Substitutions in an antibody Fv against an actinomycete thioredoxin

An arginine on a helix near the C-terminus stood out in the site on the target, a thioredoxin from Actinomycetes. The starting antibody Fv surrounded it with residues from both variable domains, VH and VL. Nothing was measured in a lab: the structures were predicted, and each effect was judged by computation.

Target sequence: MRLELYTSAFCGACHAARGAVAEAVGLVPALEASEKDVAFSPDEAEARGIEATPTILLTDDDGTELFRAAGVPTVPQLLTAVARHLPGS

Starting design: VH: QVQLVQSGAEVKKPGASVKVSCKASGYTSTDSNTNWVRQAPRQGLEWMGMIRTRNGKTRYAQKFKDRVTMTRDTSTSTVYMELSSLRSEDTAVYYCARQNFEPFDPENDLYWGQGTLVTVSS VL: DIVMTQTPLSLSVTPGQPASISCRSSESRYEWLLPLVGYWYLHKPGQPPQLLIYLASERASGVPDRFSGSGSGTDFTLKISRVEAEDVGVYYCMQDLASRWTFGGGTKVEIK

Structure prediction before any mutation:
């Protein structure tokens, strides 16, 4: 599973979102993270349907979108979303 | 204000199928899970499975896996649960519970339908 | 399969006295995560289940502050500081993990 963070240069909330993603990745060993600035990757942001920054996507190993959050979730909220989308037993 | 309205009570014979609907009104989320929970007389709450509205992906409880089918109609904001090969122990009140992912608010993202009584009698 | 073991099965409580209900998850993986996906419901006959507690310890809107929840690892507790007549019903813990809901067996609370 991967957290994909989309940011921009003039995004007041993006620092907080980056912190929440970093903390979640530090707590969940199988969770990876990436960050893309929408100005430097506009075609990728368009292809993913990114309409605002920050936006956090949760994707599986195949790149399938499991969850999307616009804005800044708290670390507990983000971890709850991760827990909800864990692979089943 | 979001409301979930379920289809009316049904009486079925053993071996038949039942299809219960759950329609959302007042707000249309683009992404949600709809869970189905039942309660048989003198029994606890029992989760049956879920369907995701965005992609129609399902997950079923092992007990119901071979008999339950959940579908959705995004144009009408309606989810369906169909239970086949009915037995008398399937007599229960069936609830839908919708968990919206947009907006991201884990307190206020969950709504319950009013329940649907399904009676299976020979 | 995950099992939520809930105790006691029933409580008969004098009005105004406290009540405590415990739940334990059989999930041994992700123990540090489990409190974040713990929920408490009250179910009364003829009504849908009512959410009381989410995130193991947060009260849902409109829930009186005599209800409190806590969780650590696999263990979850619901406390009612003073039981009132309107609190009668069956209480369920629930865990939402990997898009599966697992309910505890329920605790029937009655006034004696």
């Amino acid at each position: 599973m991967r957290l994909e963070l989309y940011t921009s240069a003039f995004c007041g909330a993006c620092h907080a979102a980056r912190g929440a993603v970093a903390e979640a990745v530090g707590l969940v060993p199988a969770l990876e993270a990436s960050e893309k600035d929408v100005a430097f990757s506009p075609d990728e942001a368009e292809a993913r349907g990114i309409e605002a920054t920050p936006t956090i996507l949760l994707t599986d190993d195949d790149g399938t979108e499991l969850f999307r959050a616009a804005g800044v979730p708290t670390v507990p909220q983000l971890l709850t979303a991760v827990a909800r989308h864990l692979p089943g037993s | 204000q979001v409301q979930l309205v379920q289809s009316g009570a049904e009486v079925k014979k053993p071996g038949a199928s039942v299809k219960v609907s759950c329609k959302a009104s007042g707000y249309t989320s683009t992404d949600s899970n709809t869970n189905w929970v039942r309660q048989a007389p003198r029994q606890g709450l029992e989760w049956m499975g879920m369907i995701r509205t965005r992609n129609g992906k399902t997950r079923y409880a092992q007990k119901f896996k071979d008999r339950v089918t959940m579908t959705r109609d995004t144009s009408t904001s309606t989810v369906y649960m169909e239970l086949s090969s009915l037995r008398s122990e399937d007599t229960a009140v069936y609830y839908c519970a919708r968990q919206n992912f947009e907006p991201f608010d884990p307190e206020n993202d969950l709504y319950w339908g009013q329940g649907t009584l399904v009676t299976v009698s020979s | 399969d995950i099992v939520m073991t809930q105790t006691p099965l029933s409580l008969s409580v004098t009005p105004g006295q406290p009540a405590s209900i415990s739940c334990r998850s059989s999930e041994s993986r992700y123990e540090w995560l489990l409190p974040l996906v713990g929920y408490w419901y009250l179910h009364k006959p003829g009504q849908p289940p009512q959410l009381l507690i989410y995130l193991a310890s947060e009260r849902a809107s409109g829930v009186p502050d005599r209800f409190s929840g806590s969780g650590s690892g696999t263990d979850f507790t619901l406390k009612i500081s003073r039981v009132e007549a309107e609190d009668v019903g069956v209480y369920y813990c629930m865990q939402d993990l990997a898009s599966r809901w697992t309910f505890g067996g329920g605790t029937k609370v009655e006034i004696k």

Numbering is sequential along each chain and follows no antibody scheme. Binder residues are marked VH or VL, and unmarked residues belong to the target. At the start, that arginine, Arg84, formed a salt bridge with VL Asp96. VL covered much of the surrounding helix, while VH reached across to the strand holding Leu66 and Phe67.

Trial 1 made VL L33H in CDR-L1, where the leucine lay against Leu79 and Ala83. The prediction was essentially unchanged, so the start remained the running best. Histidine kept the Leu79 contact and lost Ala83, suggesting that this position did not need to reach the alanine.

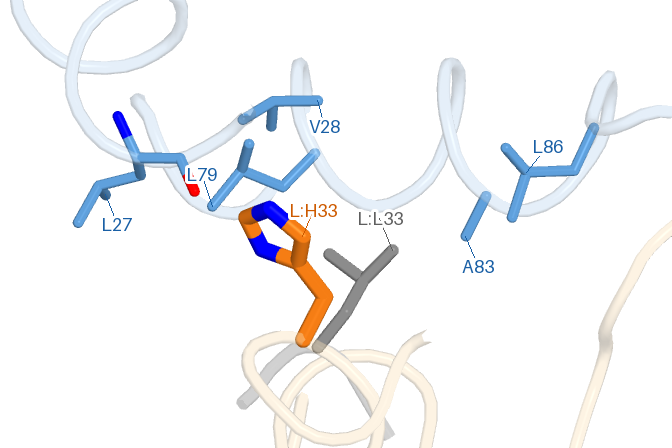
VL L33H with Leu27, Val28, Leu79, Ala83 and Leu86, showing the old side chain in gray, the new one in orange and target residues in blue. These views use one predicted model apiece and draw its polar contacts as dashes; some don't hold up in repeat predictions, and the text doesn't count them.

Trial 2, VH R54S, replaced a CDR-H2 arginine that only grazed Glu65 and Leu66. The variant came out level in the prediction and was not kept. Serine made no lasting contact, so the arginine had probably contributed little in this design.

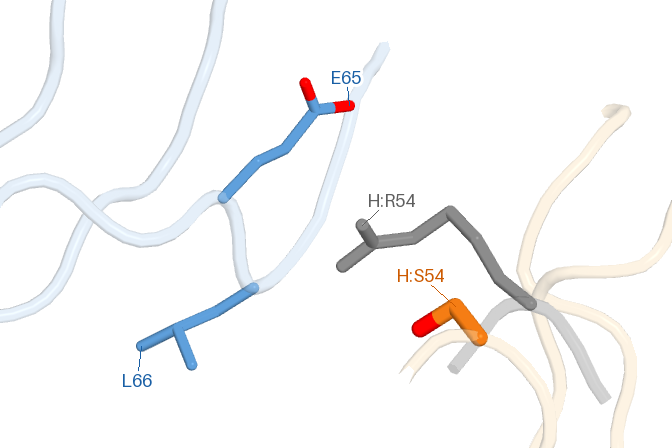
VH R54S beside Glu65 and Leu66.

Trial 3 combined VH R52V/F101L with VL L33H. VH Arg52 had rested on Leu66 and hydrogen-bonded to its backbone, VH Phe101 had touched Phe67, Arg84 and His85, and VL Leu33 had met Leu79 and Ala83. The modelled interface deteriorated sharply, and the Fv could not be placed reliably. Since VL L33H alone had been tolerated, suspicion fell on the VH substitutions, though their effects could not be separated.

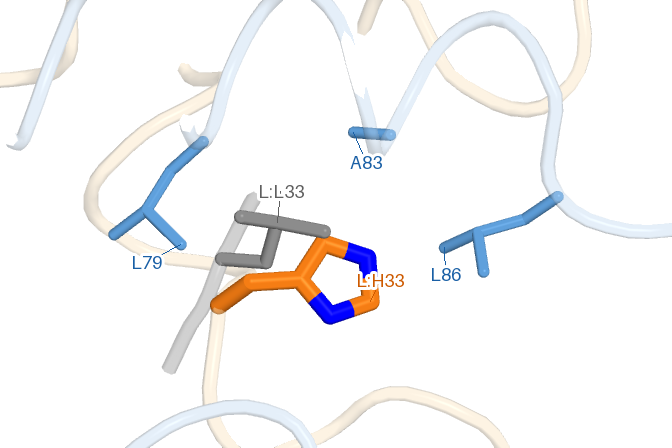
VL L33H with Leu79, Ala83 and Leu86.

In trial 4, VL L33I exchanged the leucine on Leu79 and Ala83 for its isomer. Predicted binding held about steady, and the running best stayed. Isoleucine reached the same residues, so this spot seemed indifferent to where the side chain branched.

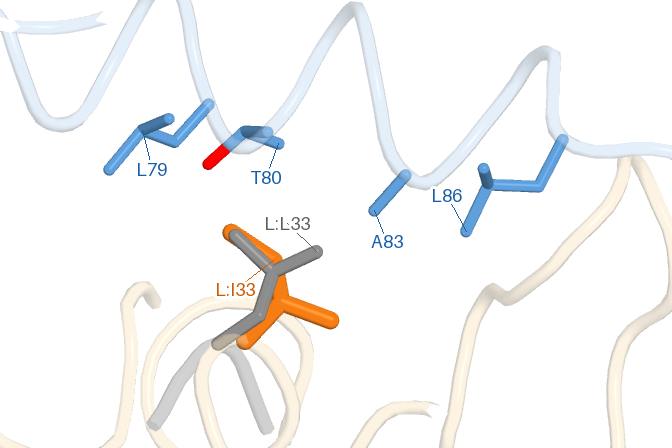
VL L33I near Leu79, Thr80, Ala83 and Leu86.

Trial 5 was VL L33F/A98V/S99V. Besides the leucine on Leu79 and Ala83, it changed CDR-L3, where VL Ala98 touched Leu86 and shared a backbone hydrogen bond with Ala83, and VL Ser99 bonded to the backbone of Arg84. This variant came out behind in the prediction, with no dependable binding position. Branched valines may have hindered the close approach of the backbones, but the bulkier phenylalanine could also have been responsible.

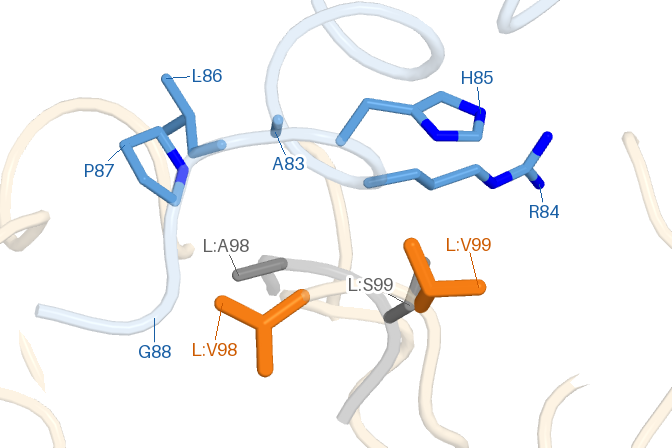
VL A98V/S99V along the target stretch from Ala83 to Gly88.

Trial 6 made VH F104E in CDR-H3, where the ring sat against Phe67, Pro73 and Gln77. The modelled interaction got weaker. Glutamate found no stable partner, although VH Pro103 picked up Ala69. A charged side chain was probably a poor match for this largely nonpolar patch.

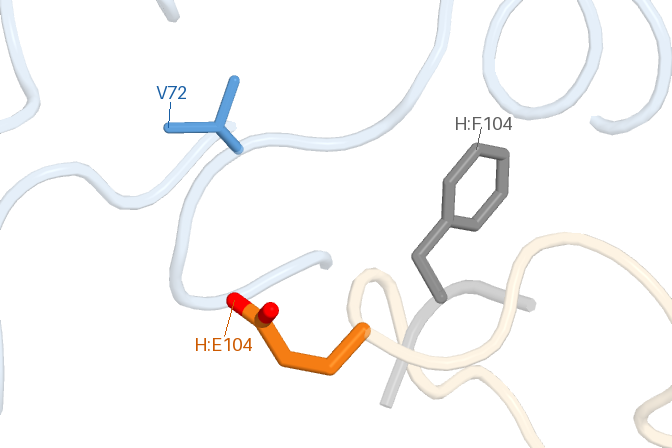
VH F104E near Val72, with the old binder laid onto the new pose.

Trial 7, VH D31I, changed a CDR-H1 aspartate that had no consistent contact with the target. The variant was predicted to bind far more tightly and became the running best. Isoleucine settled against Glu65, Leu66 and Phe67. Elsewhere, VH Pro103 gained Phe67 and Ala69, VH Phe104 traded Gln77 for Gly71, and VH Arg52 lost its hydrogen bond to Leu66. The likely benefit lay in covering a hydrophobic stretch of strand while removing a negative charge near Glu65.

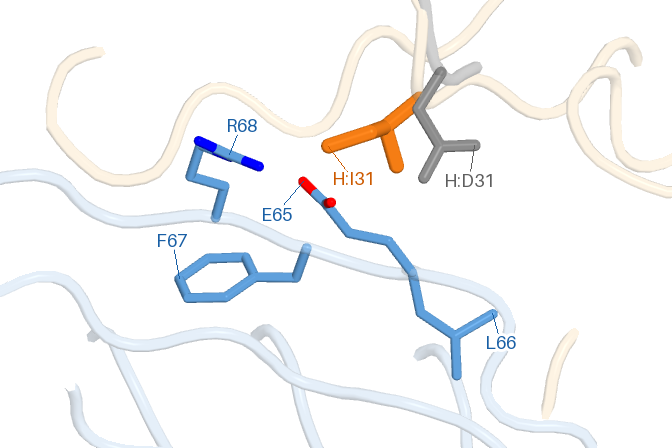
VH D31I with Glu65, Leu66, Phe67 and Arg68, the old binder laid onto the new pose.

Trial 8 added VH F104Q and VL Y30T/Y39I to that design. VH Phe104 had lain along Ala69 through Pro73, VL Tyr30 had touched Leu86, and VL Tyr39 had hydrogen-bonded to Arg84. The modelled interaction got much weaker, and no trustworthy arrangement of the complex emerged. Removing aromatic side chains from separate parts of the interface probably cost too much support, though no single substitution could be blamed.

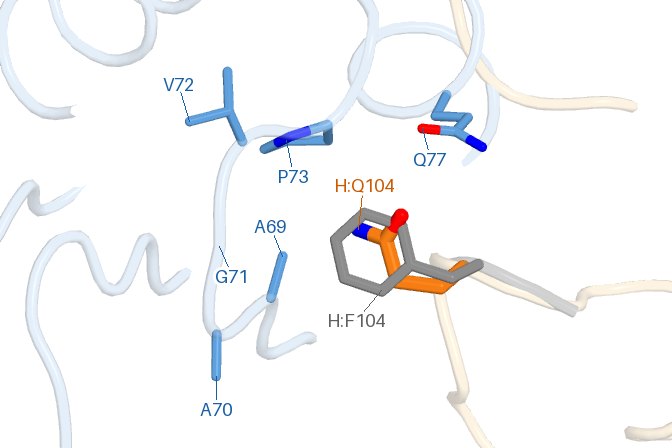
VH F104Q with Ala69 through Pro73 and Gln77, the variant laid onto the earlier design's pose.

Trial 9 made VL L36I at a CDR-L1 leucine that covered Pro76, Leu79 and Thr80 on the helix. It fell behind the running best in the prediction. Isoleucine retained only Leu79, while VL Trp32 lost that residue and VL Leu33 gained Ala83. Branching closer to the backbone apparently kept the side chain from spanning the same surface.

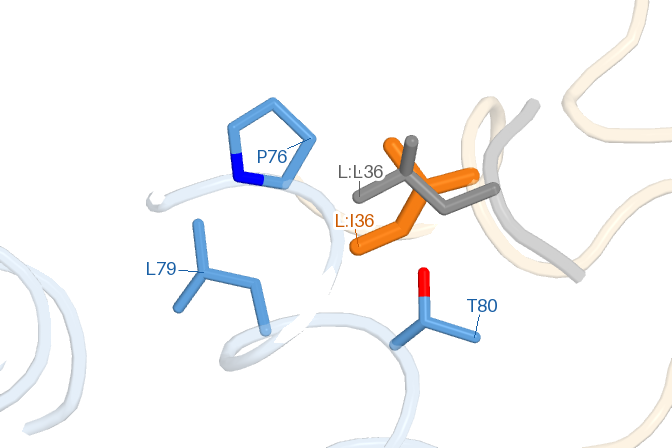
VL L36I with Pro76, Leu79 and Thr80.

In trial 10, VH R59K altered a CDR-H2 arginine that just brushed Gly88. The modelled interface neither improved nor deteriorated appreciably, and the substitution was left out. Lysine kept the charge and the same faint contact, as might be expected of a conservative change at the rim.

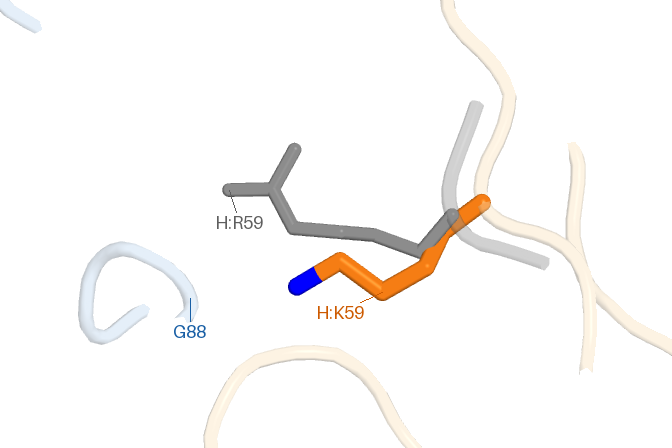
VH R59K near Gly88.

Trial 11 joined VH N55Y to VL L36M/A98V. VH Asn55 had scarcely reached Thr64, VL Leu36 had covered Pro76, Leu79 and Thr80, and VL Ala98 had bonded to Ala83 and touched Leu86. The combination was predicted to bind far more weakly. Yet tyrosine met Thr64 and Glu65, valine added Gly88 and a backbone hydrogen bond with Arg84, and further contacts appeared at Thr64, His85 and Ser89. Methionine lost Pro76 but bonded to Thr80 through its backbone. These contacts did not explain so large a decline.

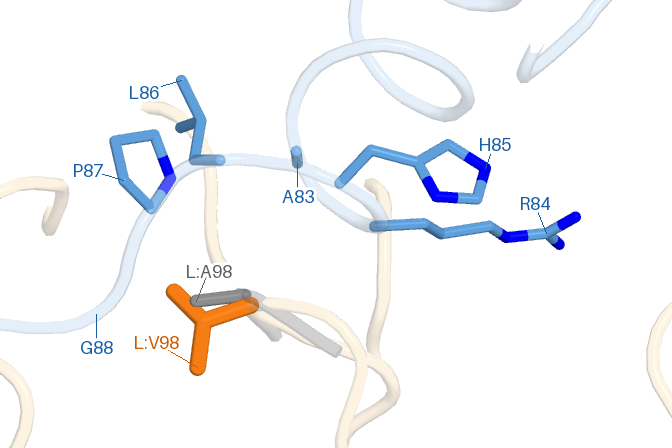
VL A98V with the target segment Ala83 through Gly88.

Trial 12, VH Q99H, replaced a CDR-H3 glutamine that was only in light contact with Arg84 in the running best. The modelled interface deteriorated. Histidine touched Arg84 just as lightly, so the contacts left the cause unclear.

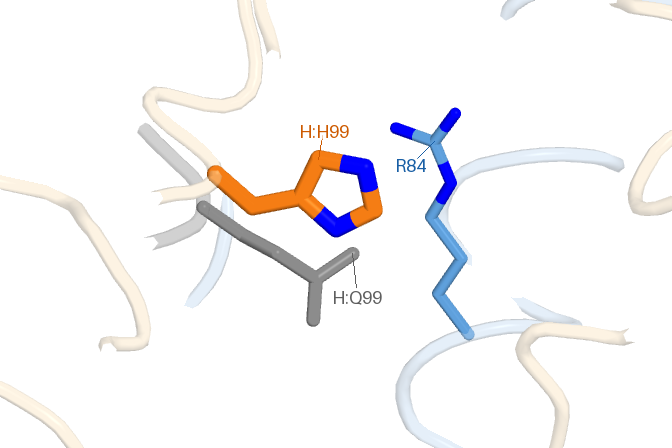
VH Q99H beside Arg84.

Trial 13 made VL L36Q, again at the leucine over Pro76, Leu79 and Thr80. Weaker binding was predicted. Glutamine kept Pro76 and hydrogen-bonded to Thr80 but lost Leu79, while VL Leu33 gained Ala83. Together with the isoleucine result, this suggested that both the shape and the nonpolar surface of leucine mattered, and that a hydrogen bond did not compensate.

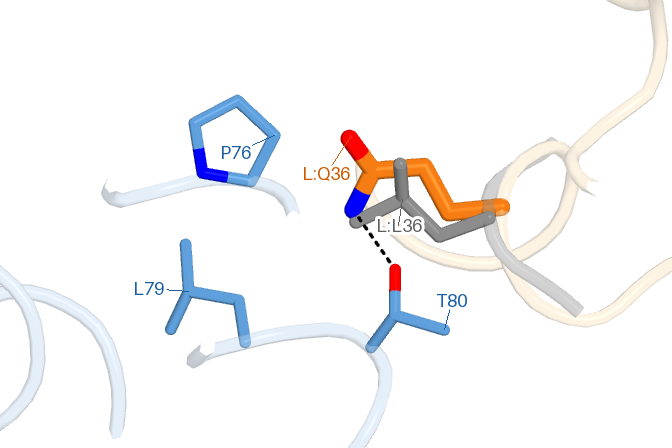
VL L36Q with Pro76, Leu79 and Thr80.

Trial 14 combined VH F101L with VL R29T/S99W. VH Phe101 had leaned on Arg84 and His85, VL Arg29 had skimmed Ser89, and VL Ser99 had shared a backbone hydrogen bond with Arg84. The variant came out behind in the prediction. Leucine made only glancing contacts and threonine none that lasted, whereas tryptophan kept the backbone bond and added Leu66 and His85. VH Arg52 gained a bond to the Glu65 backbone, but VH Ile31 lost Leu66 and VH Phe104 lost Gly71. Looser VH packing was a plausible cause, though no substitution was isolated.

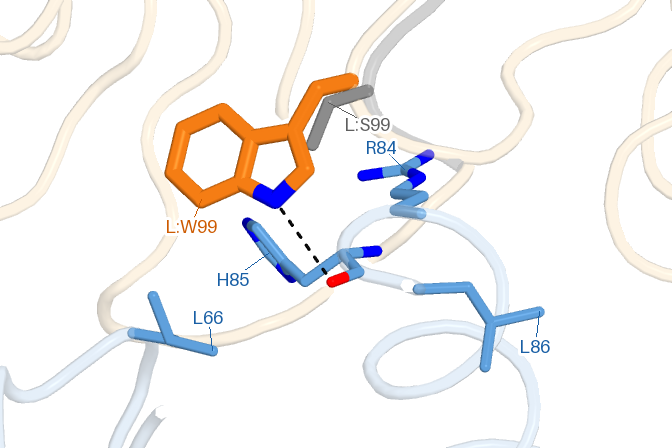
VL S99W among Leu66, Arg84, His85 and Leu86.

Trial 15, VH P103G, replaced the CDR-H3 proline resting on Phe67 and Ala69. The modelled interaction got stronger, and the substitution joined VH D31I in the running best. The glycine and VH Phe101 both formed backbone hydrogen bonds with Arg68. VH Ile31 also reached Arg68 and VH Phe101 regained Phe67, while VH Phe104 left Gly71 and Val72. Proline is rigid and has no backbone NH, so glycine probably supplied the flexibility and the donor for pairing with the target strand.

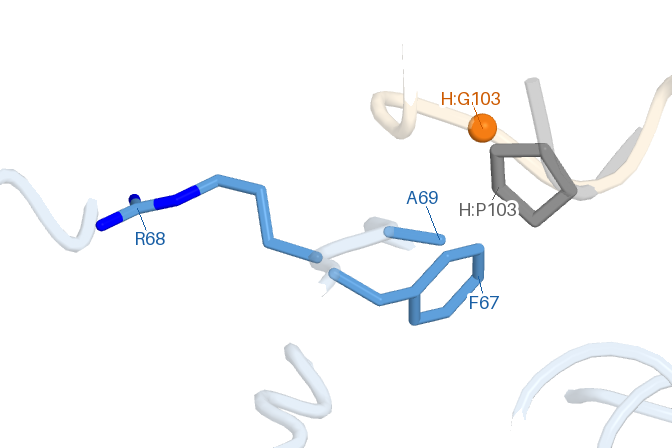
VH P103G alongside Phe67, Arg68 and Ala69.

Trial 16 brought together VH F104Y/P106I and VL G38L. In the running best, VH Phe104 touched Phe67, Ala69, Pro73, Gln77 and Leu78, VH Pro106 hardly met Arg84, and VL Gly38 had no regular target contact. The modelled interface improved, and all three substitutions were kept. Tyrosine held the ring's contacts except Leu78 and hydrogen-bonded to the Gly71 backbone, isoleucine lay against Thr80, and leucine found no steady partner. VL Leu36 gained a hydrogen bond from its backbone to Thr80, and VL Val37 and VL Ser99 made new contacts with Arg84. The tyrosine's bond and a closer fit around the helix may both have helped, but the credit belonged to the set.

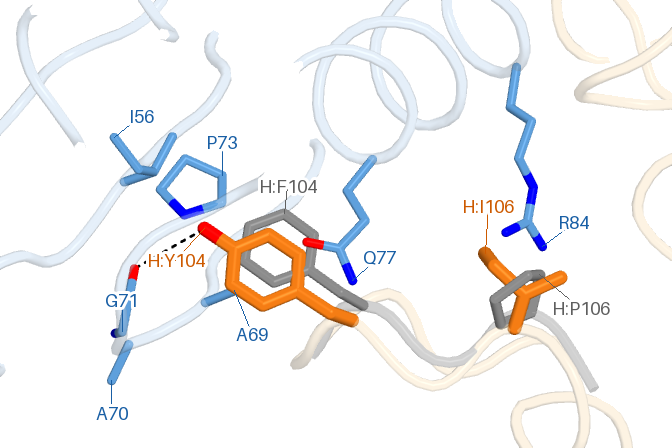
VH F104Y/P106I with Ile56, Ala69, Ala70, Gly71, Pro73, Gln77 and Arg84.

The best design overall carried VH D31I/P103G/F104Y/P106I and VL G38L. It came out far ahead of the start in the prediction, with a confidently modelled interface.

Final design: VH: QVQLVQSGAEVKKPGASVKVSCKASGYTSTISNTNWVRQAPRQGLEWMGMIRTRNGKTRYAQKFKDRVTMTRDTSTSTVYMELSSLRSEDTAVYYCARQNFEGYDIENDLYWGQGTLVTVSS VL: DIVMTQTPLSLSVTPGQPASISCRSSESRYEWLLPLVLYWYLHKPGQPPQLLIYLASERASGVPDRFSGSGSGTDFTLKISRVEAEDVGVYYCMQDLASRWTFGGGTKVEIK

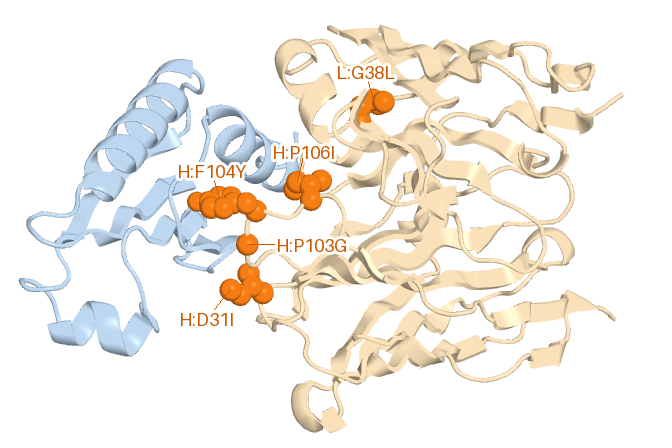
The whole final complex, with the target in pale blue, the binder in pale orange and side chains that differ from the start as orange spheres.

The predictions favored a binder that held the target's strand and helix together. Along the strand, they favored hydrophobic isoleucine at VH 31 over Leu66 and Phe67, and glycine at VH 103 for backbone pairing with Arg68. The best design also had aromatic rings at VH 101, bridging Phe67, Arg84 and His85, and at VH 104, beside Ala69 and Pro73. On the helix, leucine was preferred at VL 36. Arg84 formed salt bridges with VL Asp96 and VH Asp109, small residues at VL 98 and 99 bonded to the target backbone, and VL Trp32 and VL Tyr30 covered nonpolar residues nearby, although none of these was varied alone.

VL 33, VH 54 and VH 59 tolerated the single substitutions tried. The predictions disfavored acidic side chains at VH 31 and 104, proline at VH 103, histidine at VH 99, and isoleucine or glutamine at VL 36. They also went against every combination that removed an interface aromatic or enlarged VL 98 or 99, even when new contacts appeared.